# Changing a nanobody against a rhodanese-related sulfurtransferase

The target, a rhodanese-related sulfurtransferase from Hyphomicrobiales (possibly one domain of it): MRPRVPFRCLSAPAARALLGSVGPLVLDARDASAFAAGRLDGALHLSRGTLADLIAQTPRRRPILIYCYHGHASREYAQIFSDFGFLEVYSLDGGYEGWGNSG

The starting binder, a nanobody of 122 residues: QVQLVETGGGLVQAGGSLRLSCAASGNTDSIDAMGWYRQAPGKQRELVAAIFSDGVAYYADSVQGRFTISRDNAKNAVYLQMNSLTPEDTAVYFCNAFTISESDPNGIDFYWGQGTQVTVSS

Modelled complex:
Amino acid sequence: MRPRVPFRCLSAPAARALLGSVGPLVLDARDASAFAAGRLDGALHLSRGTLADLIAQTPRRRPILIYCYHGHASREYAQIFSDFGFLEVYSLDGGYEGWGNSG
Amino acid sequence: QVQLVETGGGLVQAGGSLRLSCAASGNTDSIDAMGWYRQAPGKQRELVAAIFSDGVAYYADSVQGRFTISRDNAKNAVYLQMNSLTPEDTAVYFCNAFTISESDPNGIDFYWGQGTQVTVSS
Repeated sequence: MRPRVPFRCLSAPAARALLGSVGPLVLDARDASAFAAGRLDGALHLSRGTLADLIAQTPRRRPILIYCYHGHASREYAQIFSDFGFLEVYSLDGGYEGWGNSG
Repeated sequence: QVQLVETGGGLVQAGGSLRLSCAASGNTDSIDAMGWYRQAPGKQRELVAAIFSDGVAYYADSVQGRFTISRDNAKNAVYLQMNSLTPEDTAVYFCNAFTISESDPNGIDFYWGQGTQVTVSS
């Protein structure tokens, strides 16, 4: 019996497929300046100022896609959301910098 | 660095109560949330309850209505009041804290206590 992974890491192509099919809540975990300068369509900013409200207000069944600059910090946030009972949590490998072919 | 120290574990009969305490020391100004995880033998660690610095609290479904997390802001301490305990609550309980960086995209630092045993006998 293998251990259950609470969240999944997705490649950019897999994340594009996810966006087109289920319409997850998209969370950008980069700093505020990066978020303001450009983001994935419809993304909300995930920061220390928004985390508590996002967890409290988002239904546990809502799929969640989290990204950061390169895909490292988003895994930490993904683990937090999974721990807080979210059923379908994804982290984007390569982050914003790897979105599209040249970042 | 943040250090976490748990107290209050022990042996209790089913239906009983315990209160766990966790005190944080070190660079505590940046703590964004504190909480409790538990791990029973042969099971994965699970989040039981957490409280953010703004007072927002979360509870796992299995403990909702029986456990209450609270925070003492002056002491950087959190407490878990555990009522109506059952043998299924038997586990090592770990205090946890995390900090979030807003000025560096490196993210989150997690801190863990050593754990305190809670044993609920039937």

Residues are numbered sequentially along each chain, without an antibody scheme. All structures and binding outcomes here are computed rather than measured.

At the start, the binder's framework and CDR2 loop cover target Asp83 and Phe84, with CDR2 also reaching Leu51 and Ala52. The CDR3 loop lies along the target helix bearing Glu76, Tyr77 and Ile80. Both CDR1 and CDR3 meet Arg48 in a target loop.

## Round 1

If we change binder isoleucine 100 to tyrosine and isoleucine 108 to lysine, should we expect improvement?

Result: No, expect a large decline. In CDR3, Ile100 rests against target Arg48 and Tyr77, and Ile108 against target Glu76, Tyr77 and Ile80. The variant cannot be placed reliably. Added bulk or charge may disrupt this packing, but neither change can be blamed alone.

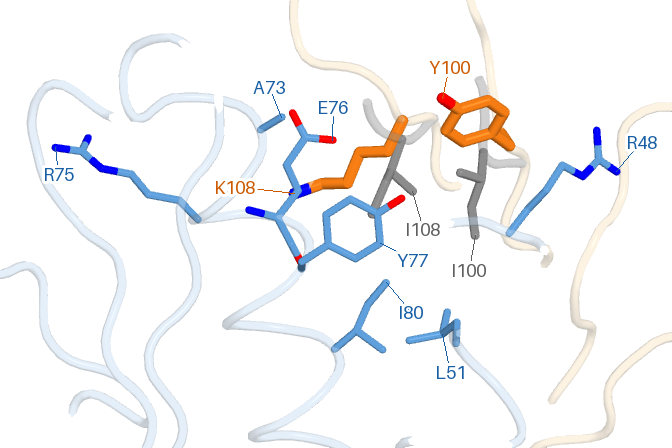
Isoleucine 100 to tyrosine and isoleucine 108 to lysine are overlaid on the earlier pose near target Arg48, Glu76 and Tyr77, with old side chains gray, new ones orange and target residues blue. Dashes in these pictures mark polar contacts in a single prediction; the discussion ignores those that don't recur across predictions.

## Round 2

How does changing binder tyrosine 58 to phenylalanine and isoleucine 108 to tryptophan affect binding?

Result: It sharply erodes predicted binding, leaving no dependable pose. Tyr58 in CDR2 touches target Phe84 and hydrogen-bonds to its backbone. Phenylalanine lacks tyrosine's hydroxyl, while tryptophan may crowd the target helix. Either could contribute.

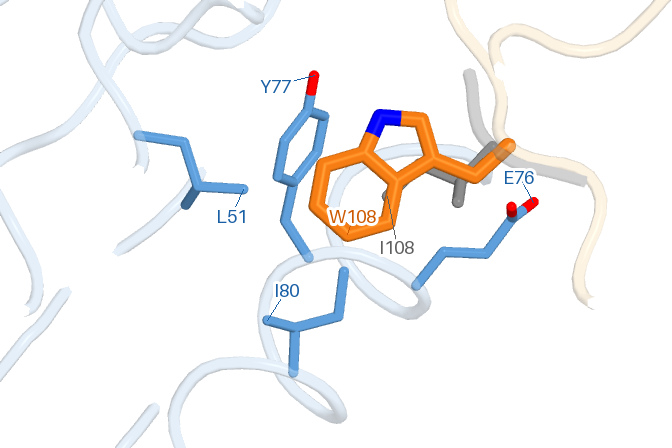
Isoleucine 108 to tryptophan is overlaid on the earlier pose beside target Glu76, Tyr77 and Ile80.

## Round 3

Could changing asparagine 106 to serine give the binder a tighter hold?

Result: Yes, a tighter hold is predicted, and the change is kept. Asn106 in CDR3 only grazes target Ala73, whereas Ser106 forms a backbone-to-backbone hydrogen bond with target Ala29. Binder Pro105 now settles against target Ala29, Arg30 and Asp31, suggesting that the loop seats differently. In exchange, binder Glu102 leaves target Arg48, and binder Ile108 loses its hydrogen bond to target Glu76 and its contact with Ile80.

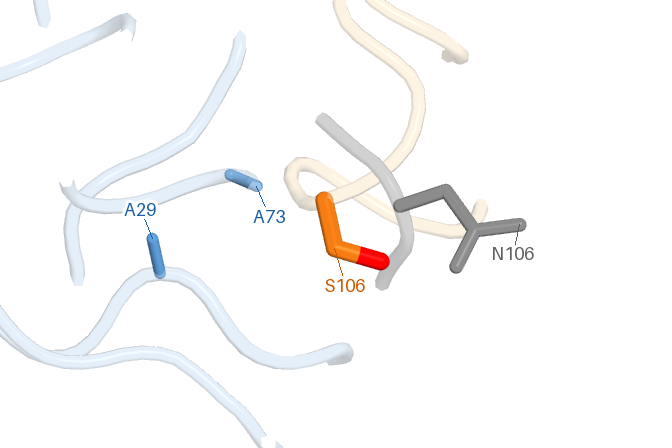
Asparagine 106 to serine appears near target Ala29 and Ala73, with the old binder overlaid on the new pose.

## Round 4

True or false: changing binder serine 30 to asparagine and valine 56 to isoleucine would beat the best design so far.

Result: False, the two are predicted to tie, and neither change is kept. Position 30 in CDR1 skims target Arg48 either way. In CDR2, Ile56 reaches target Ala52, where Val56 now has no lasting contact, and binder Glu102 returns to Arg48. Extra contact need not bring a gain.

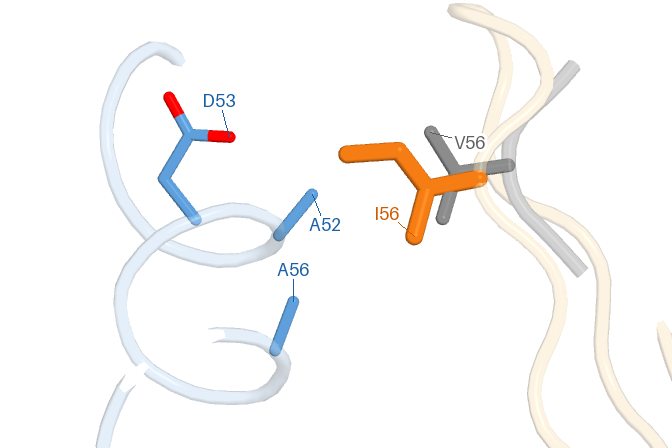
Valine 56 to isoleucine is shown beside target Ala52, Asp53 and Ala56.

## Round 5

If we change binder serine 101 to threonine and phenylalanine 110 to tyrosine, should we expect improvement?

Result: No, expect a large decline. In CDR3, Phe110 lies against target Glu76 and Ile80, but Tyr110 only brushes Ile80 and Asp83. Position 101 loses its faint touch on target Arg48. The binder shifts, gaining contacts through Glu102 and Ile108 but losing Pro105's packing from round 3. The added hydroxyl may fit poorly beside the helix, though it is not tested alone.

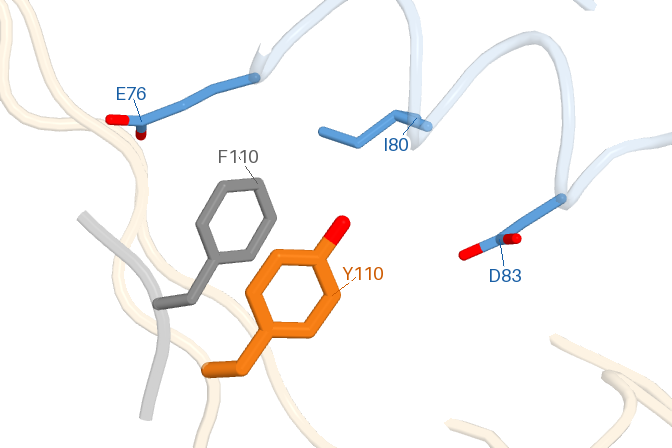
Phenylalanine 110 to tyrosine is shown with target Glu76, Ile80 and Asp83.

## Round 6

Explain briefly how changing binder aspartate 32 to valine and phenylalanine 98 to leucine affects binding.

Result: It boosts predicted binding, and both changes are kept. In CDR1, Val32 gives up aspartate's salt bridge to target Arg48 but still leans on that residue. In CDR3, the smaller Leu98 keeps target Ile80 and releases Leu51. Arg48 gains a hydrogen bond to the backbone of binder Ile100 and contact with binder Glu102, which may outweigh the lost charge pair. The credit cannot be divided between the changes.

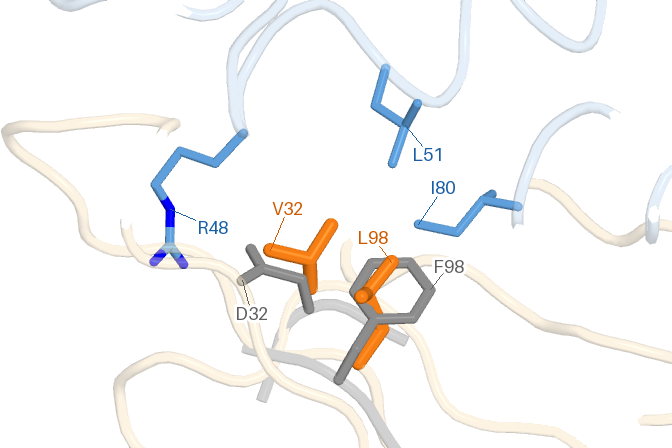
Aspartate 32 to valine and phenylalanine 98 to leucine appear with target Arg48, Leu51 and Ile80.

## Round 7

Could changing alanine 33 to tyrosine and serine 106 to glutamine tighten the binder's hold?

Result: Yes, the modelled hold is tighter, and both changes carry forward. Ala33 in CDR1 has no stable partner, whereas Tyr33 reaches the aromatic Phe84 of the target. Gln106 trades serine's bond with target Ala29 for packing against target Cys68, Tyr69 and Ala73 and a hydrogen bond to the Tyr69 backbone. Binder Phe52 leaves target Leu51, and binder Asp54 no longer sits near the like-charged target Asp53. The longer reach of either new side chain could explain the gain.

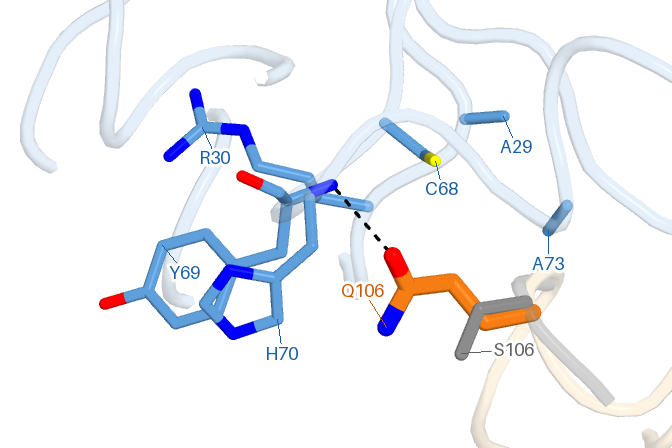
Serine 106 to glutamine is shown among target Ala29, Cys68, Tyr69 and Ala73.

## Round 8

True or false: changing binder glutamate 102 to proline would outperform the best design so far.

Result: False, a tie is predicted, so Glu102 stays. Either residue at this CDR3 position rests against target Arg48, which suggests that the negative charge adds little.

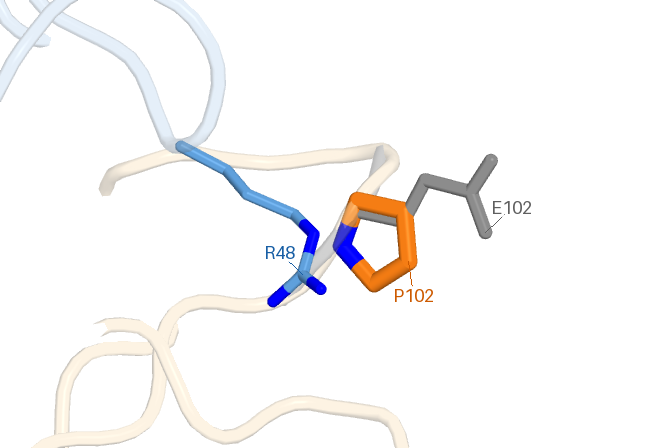
Glutamate 102 to proline is shown beside target Arg48.

## Round 9

If we change only serine 30 to asparagine, should we expect the binder to improve?

Result: No, expect no meaningful difference, and Ser30 stays. By now this position hydrogen-bonds to target Arg48 through its backbone, which asparagine can offer equally well.

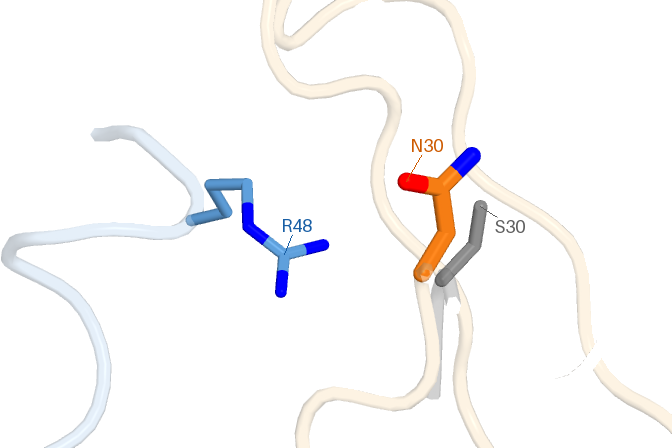
Serine 30 to asparagine is shown beside target Arg48.

## Round 10

What does changing binder serine 103 to threonine do to binding?

Result: It leaves predicted binding about as it is, and Ser103 stays. Both residues at this CDR3 position scarcely reach target Asp31, so the extra methyl group probably has little to act on.

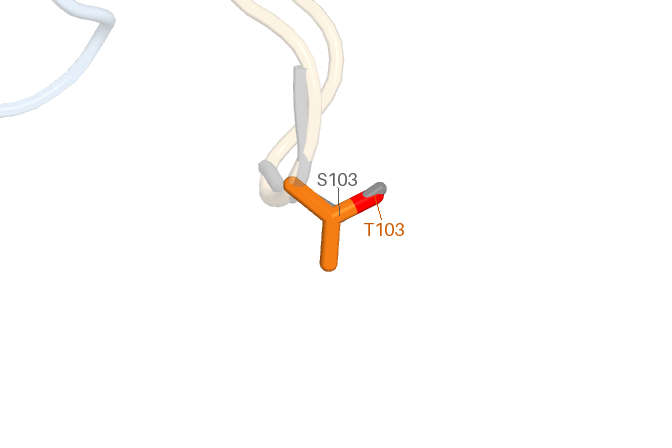
Serine 103 to threonine is shown with no target residue near enough to draw.

## Round 11

Could changing isoleucine 100 to leucine give the binder a tighter hold?

Result: No, a looser hold is predicted. Leucine keeps the backbone hydrogen bond to target Arg48 and the packing against Arg48 and Tyr77. However, binder Ser30 loses its bond to Arg48, and binder Gln106 parts from target Cys68. Moving the side chain's branch point seems to disturb the fit around it.

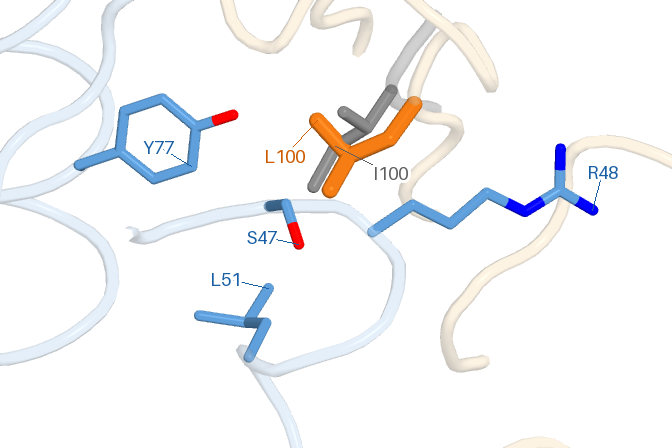
Isoleucine 100 to leucine appears with target Ser47, Arg48, Leu51 and Tyr77.

## Round 12

True or false: changing binder valine 32 to phenylalanine would beat the best design so far.

Result: False, it is predicted to fall far behind. Phe32 still touches target Arg48, but the binder moves, and the backbones of its Asp29, Ser30 and Ile100 all lose their hydrogen bonds to that arginine. Binder Phe52 regains target Leu51 without making up the loss. The ring is probably too bulky for a space that accepts aspartate or valine.

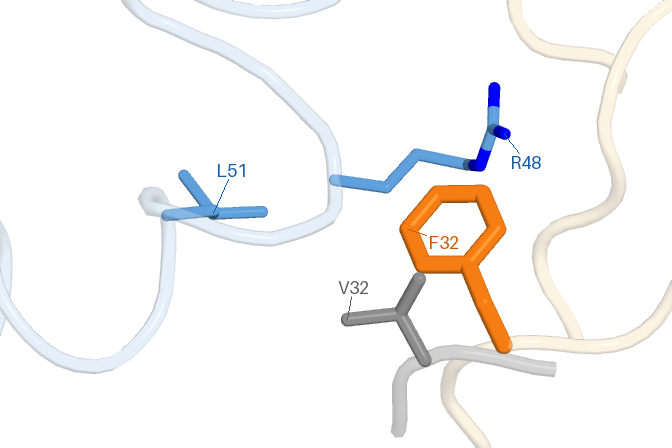
Valine 32 to phenylalanine is shown with target Arg48 and Leu51.

## Round 13

If we change binder serine 30 to asparagine and isoleucine 108 to leucine, should we expect improvement?

Result: No, expect a large decline, which the contacts do not explain. Asn30 still hydrogen-bonds to target Arg48, and Leu108 keeps target Glu76 and Tyr77 while adding a backbone bond to Glu76. Because Asn30 alone is neutral in round 9, Leu108 is the likelier cause, by itself or in combination.

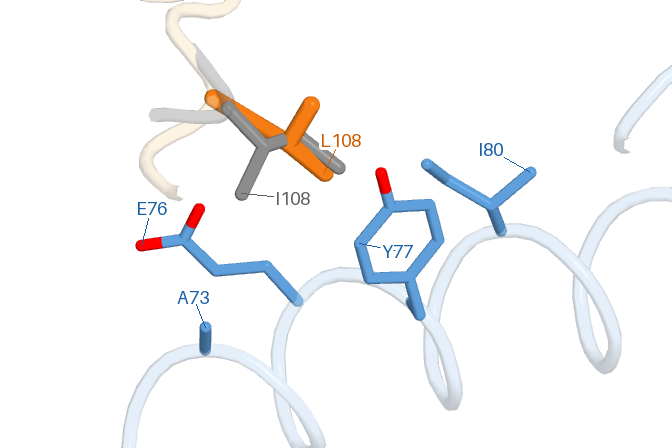
Isoleucine 108 to leucine appears with target Ala73, Glu76, Tyr77 and Ile80.

## Round 14

Explain briefly how changing binder isoleucine 100 to glutamate and proline 105 to tryptophan affects binding.

Result: It severely erodes predicted binding. Glu100 still touches target Arg48 but loses the backbone bond to it and the contact with target Tyr77. Pro105 nestles among target Ala29, Arg30, Asp31, Leu46 and Ser47, with its backbone bonded to Tyr77, whereas Trp105 lies against target Tyr69, His72 and Ala73. Binder Ser30 and Gln106 also lose hydrogen bonds. Either the charge or the bulk could unsettle CDR3.

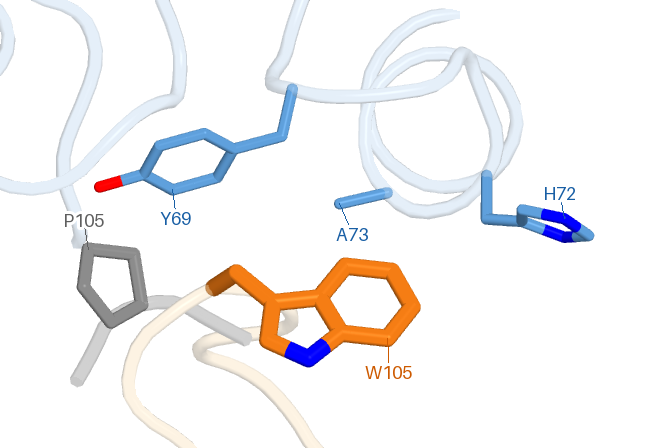
Proline 105 to tryptophan appears near target Tyr69, His72 and Ala73, with the old binder overlaid on the new pose.

## Round 15

Could changing isoleucine 31 to tyrosine and phenylalanine 52 to lysine tighten the binder's hold?

Result: No, the predicted hold is far looser, and the variant's placement is uncertain. Ile31 in CDR1 hardly meets target Arg48, while Phe52 in CDR2 covers target Ala52 and Phe84. A charge on that nonpolar patch is a plausible cause, though Tyr31 may contribute.

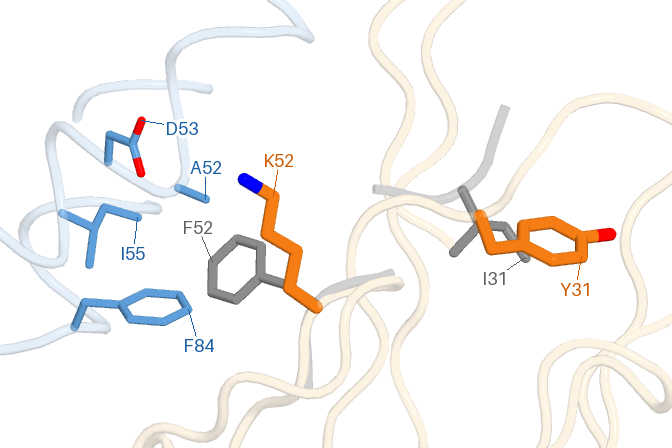
Isoleucine 31 to tyrosine and phenylalanine 52 to lysine are overlaid on the earlier pose near target Ala52, Ile55 and Phe84.

## Round 16

True or false: changing only binder isoleucine 100 to glutamate would outperform the best design so far.

Result: False, it is predicted to underperform by a wide margin. Glu100 forms a salt bridge with target Arg48 but loses target Tyr77, and the backbones of binder residues 29, 30 and 100 no longer bond to the arginine. The charge pair seems a poor substitute for isoleucine's fit. This change alone could account for round 14, leaving the effect of Trp105 unresolved.

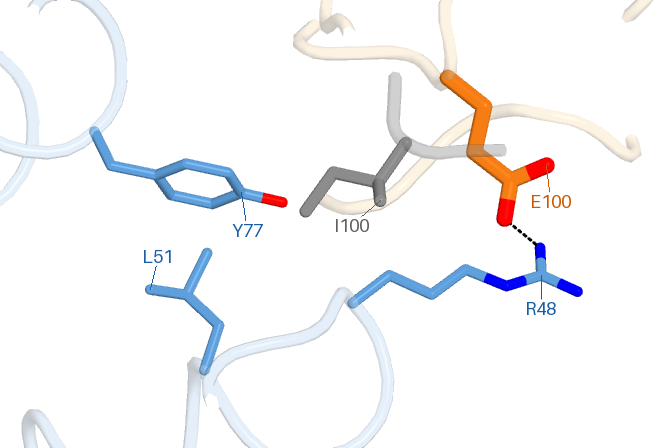
Isoleucine 100 to glutamate is shown with target Arg48, Leu51 and Tyr77.

## Round 17

If we change binder phenylalanine 52 to leucine and isoleucine 100 to proline, should we expect improvement?

Result: No, expect a large decline, with no trustworthy pose to inspect. Leucine offers less surface to target Ala52 and Phe84, and proline may distort the backbone that bonds to target Arg48. The two effects cannot be separated.

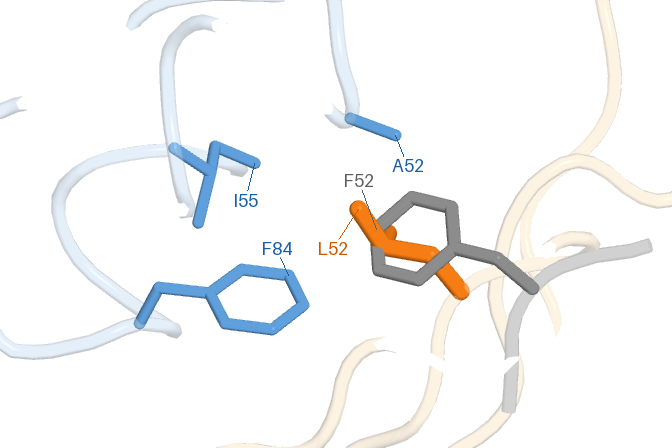
Phenylalanine 52 to leucine is shown with target Ala52, Ile55 and Phe84.

## What this target wants from a binder

The best design overall comes from round 7 and is predicted to bind far better than the start, with a confidently modelled interface. It carries aspartate 32 to valine, alanine 33 to tyrosine, phenylalanine 98 to leucine and asparagine 106 to glutamine, the last by way of serine.

Its sequence: QVQLVETGGGLVQAGGSLRLSCAASGNTDSIVYMGWYRQAPGKQRELVAAIFSDGVAYYADSVQGRFTISRDNAKNAVYLQMNSLTPEDTAVYFCNALTISESDPQGIDFYWGQGTQVTVSS

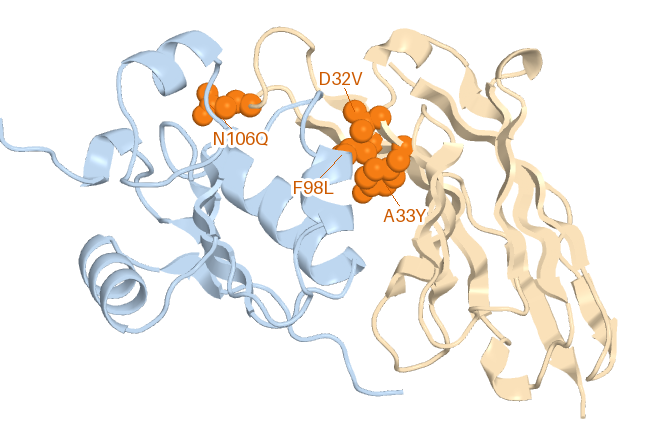
The final complex shows the target in pale blue and the binder in pale orange, with side chains that differ from the start as orange spheres.

Around target Arg48, the predictions favor backbone hydrogen bonds from binder residues 29, 30 and 100, supported by a compact valine at 32 and isoleucine at 100. Around target Phe84, they favor aromatic and nonpolar cover from binder Tyr33, Leu47, Ala50, Phe52 and Tyr58, with binder Tyr37 bonding to target Asp83.

Along target Glu76, Tyr77 and Ile80, the favored binder side chains are the hydrophobic Leu98, Ile108 and Phe110. Binder Pro105 fits against the target's loops, and the long, polar Gln106 reaches the backbone of target Tyr69. The four retained changes arrive in pairs, so their individual worth is uncertain.

The predictions argue against a bulky ring at binder position 32 and against glutamate or even leucine at 100. Every variant that replaces Phe52, Ile108 or Phe110 also fares much worse, though always alongside another change. Positions 30, 102 and 103 tolerate the single changes tried, without benefit. Overall, the predictions favor close fit and preserved backbone hydrogen bonds over a salt bridge to target Arg48.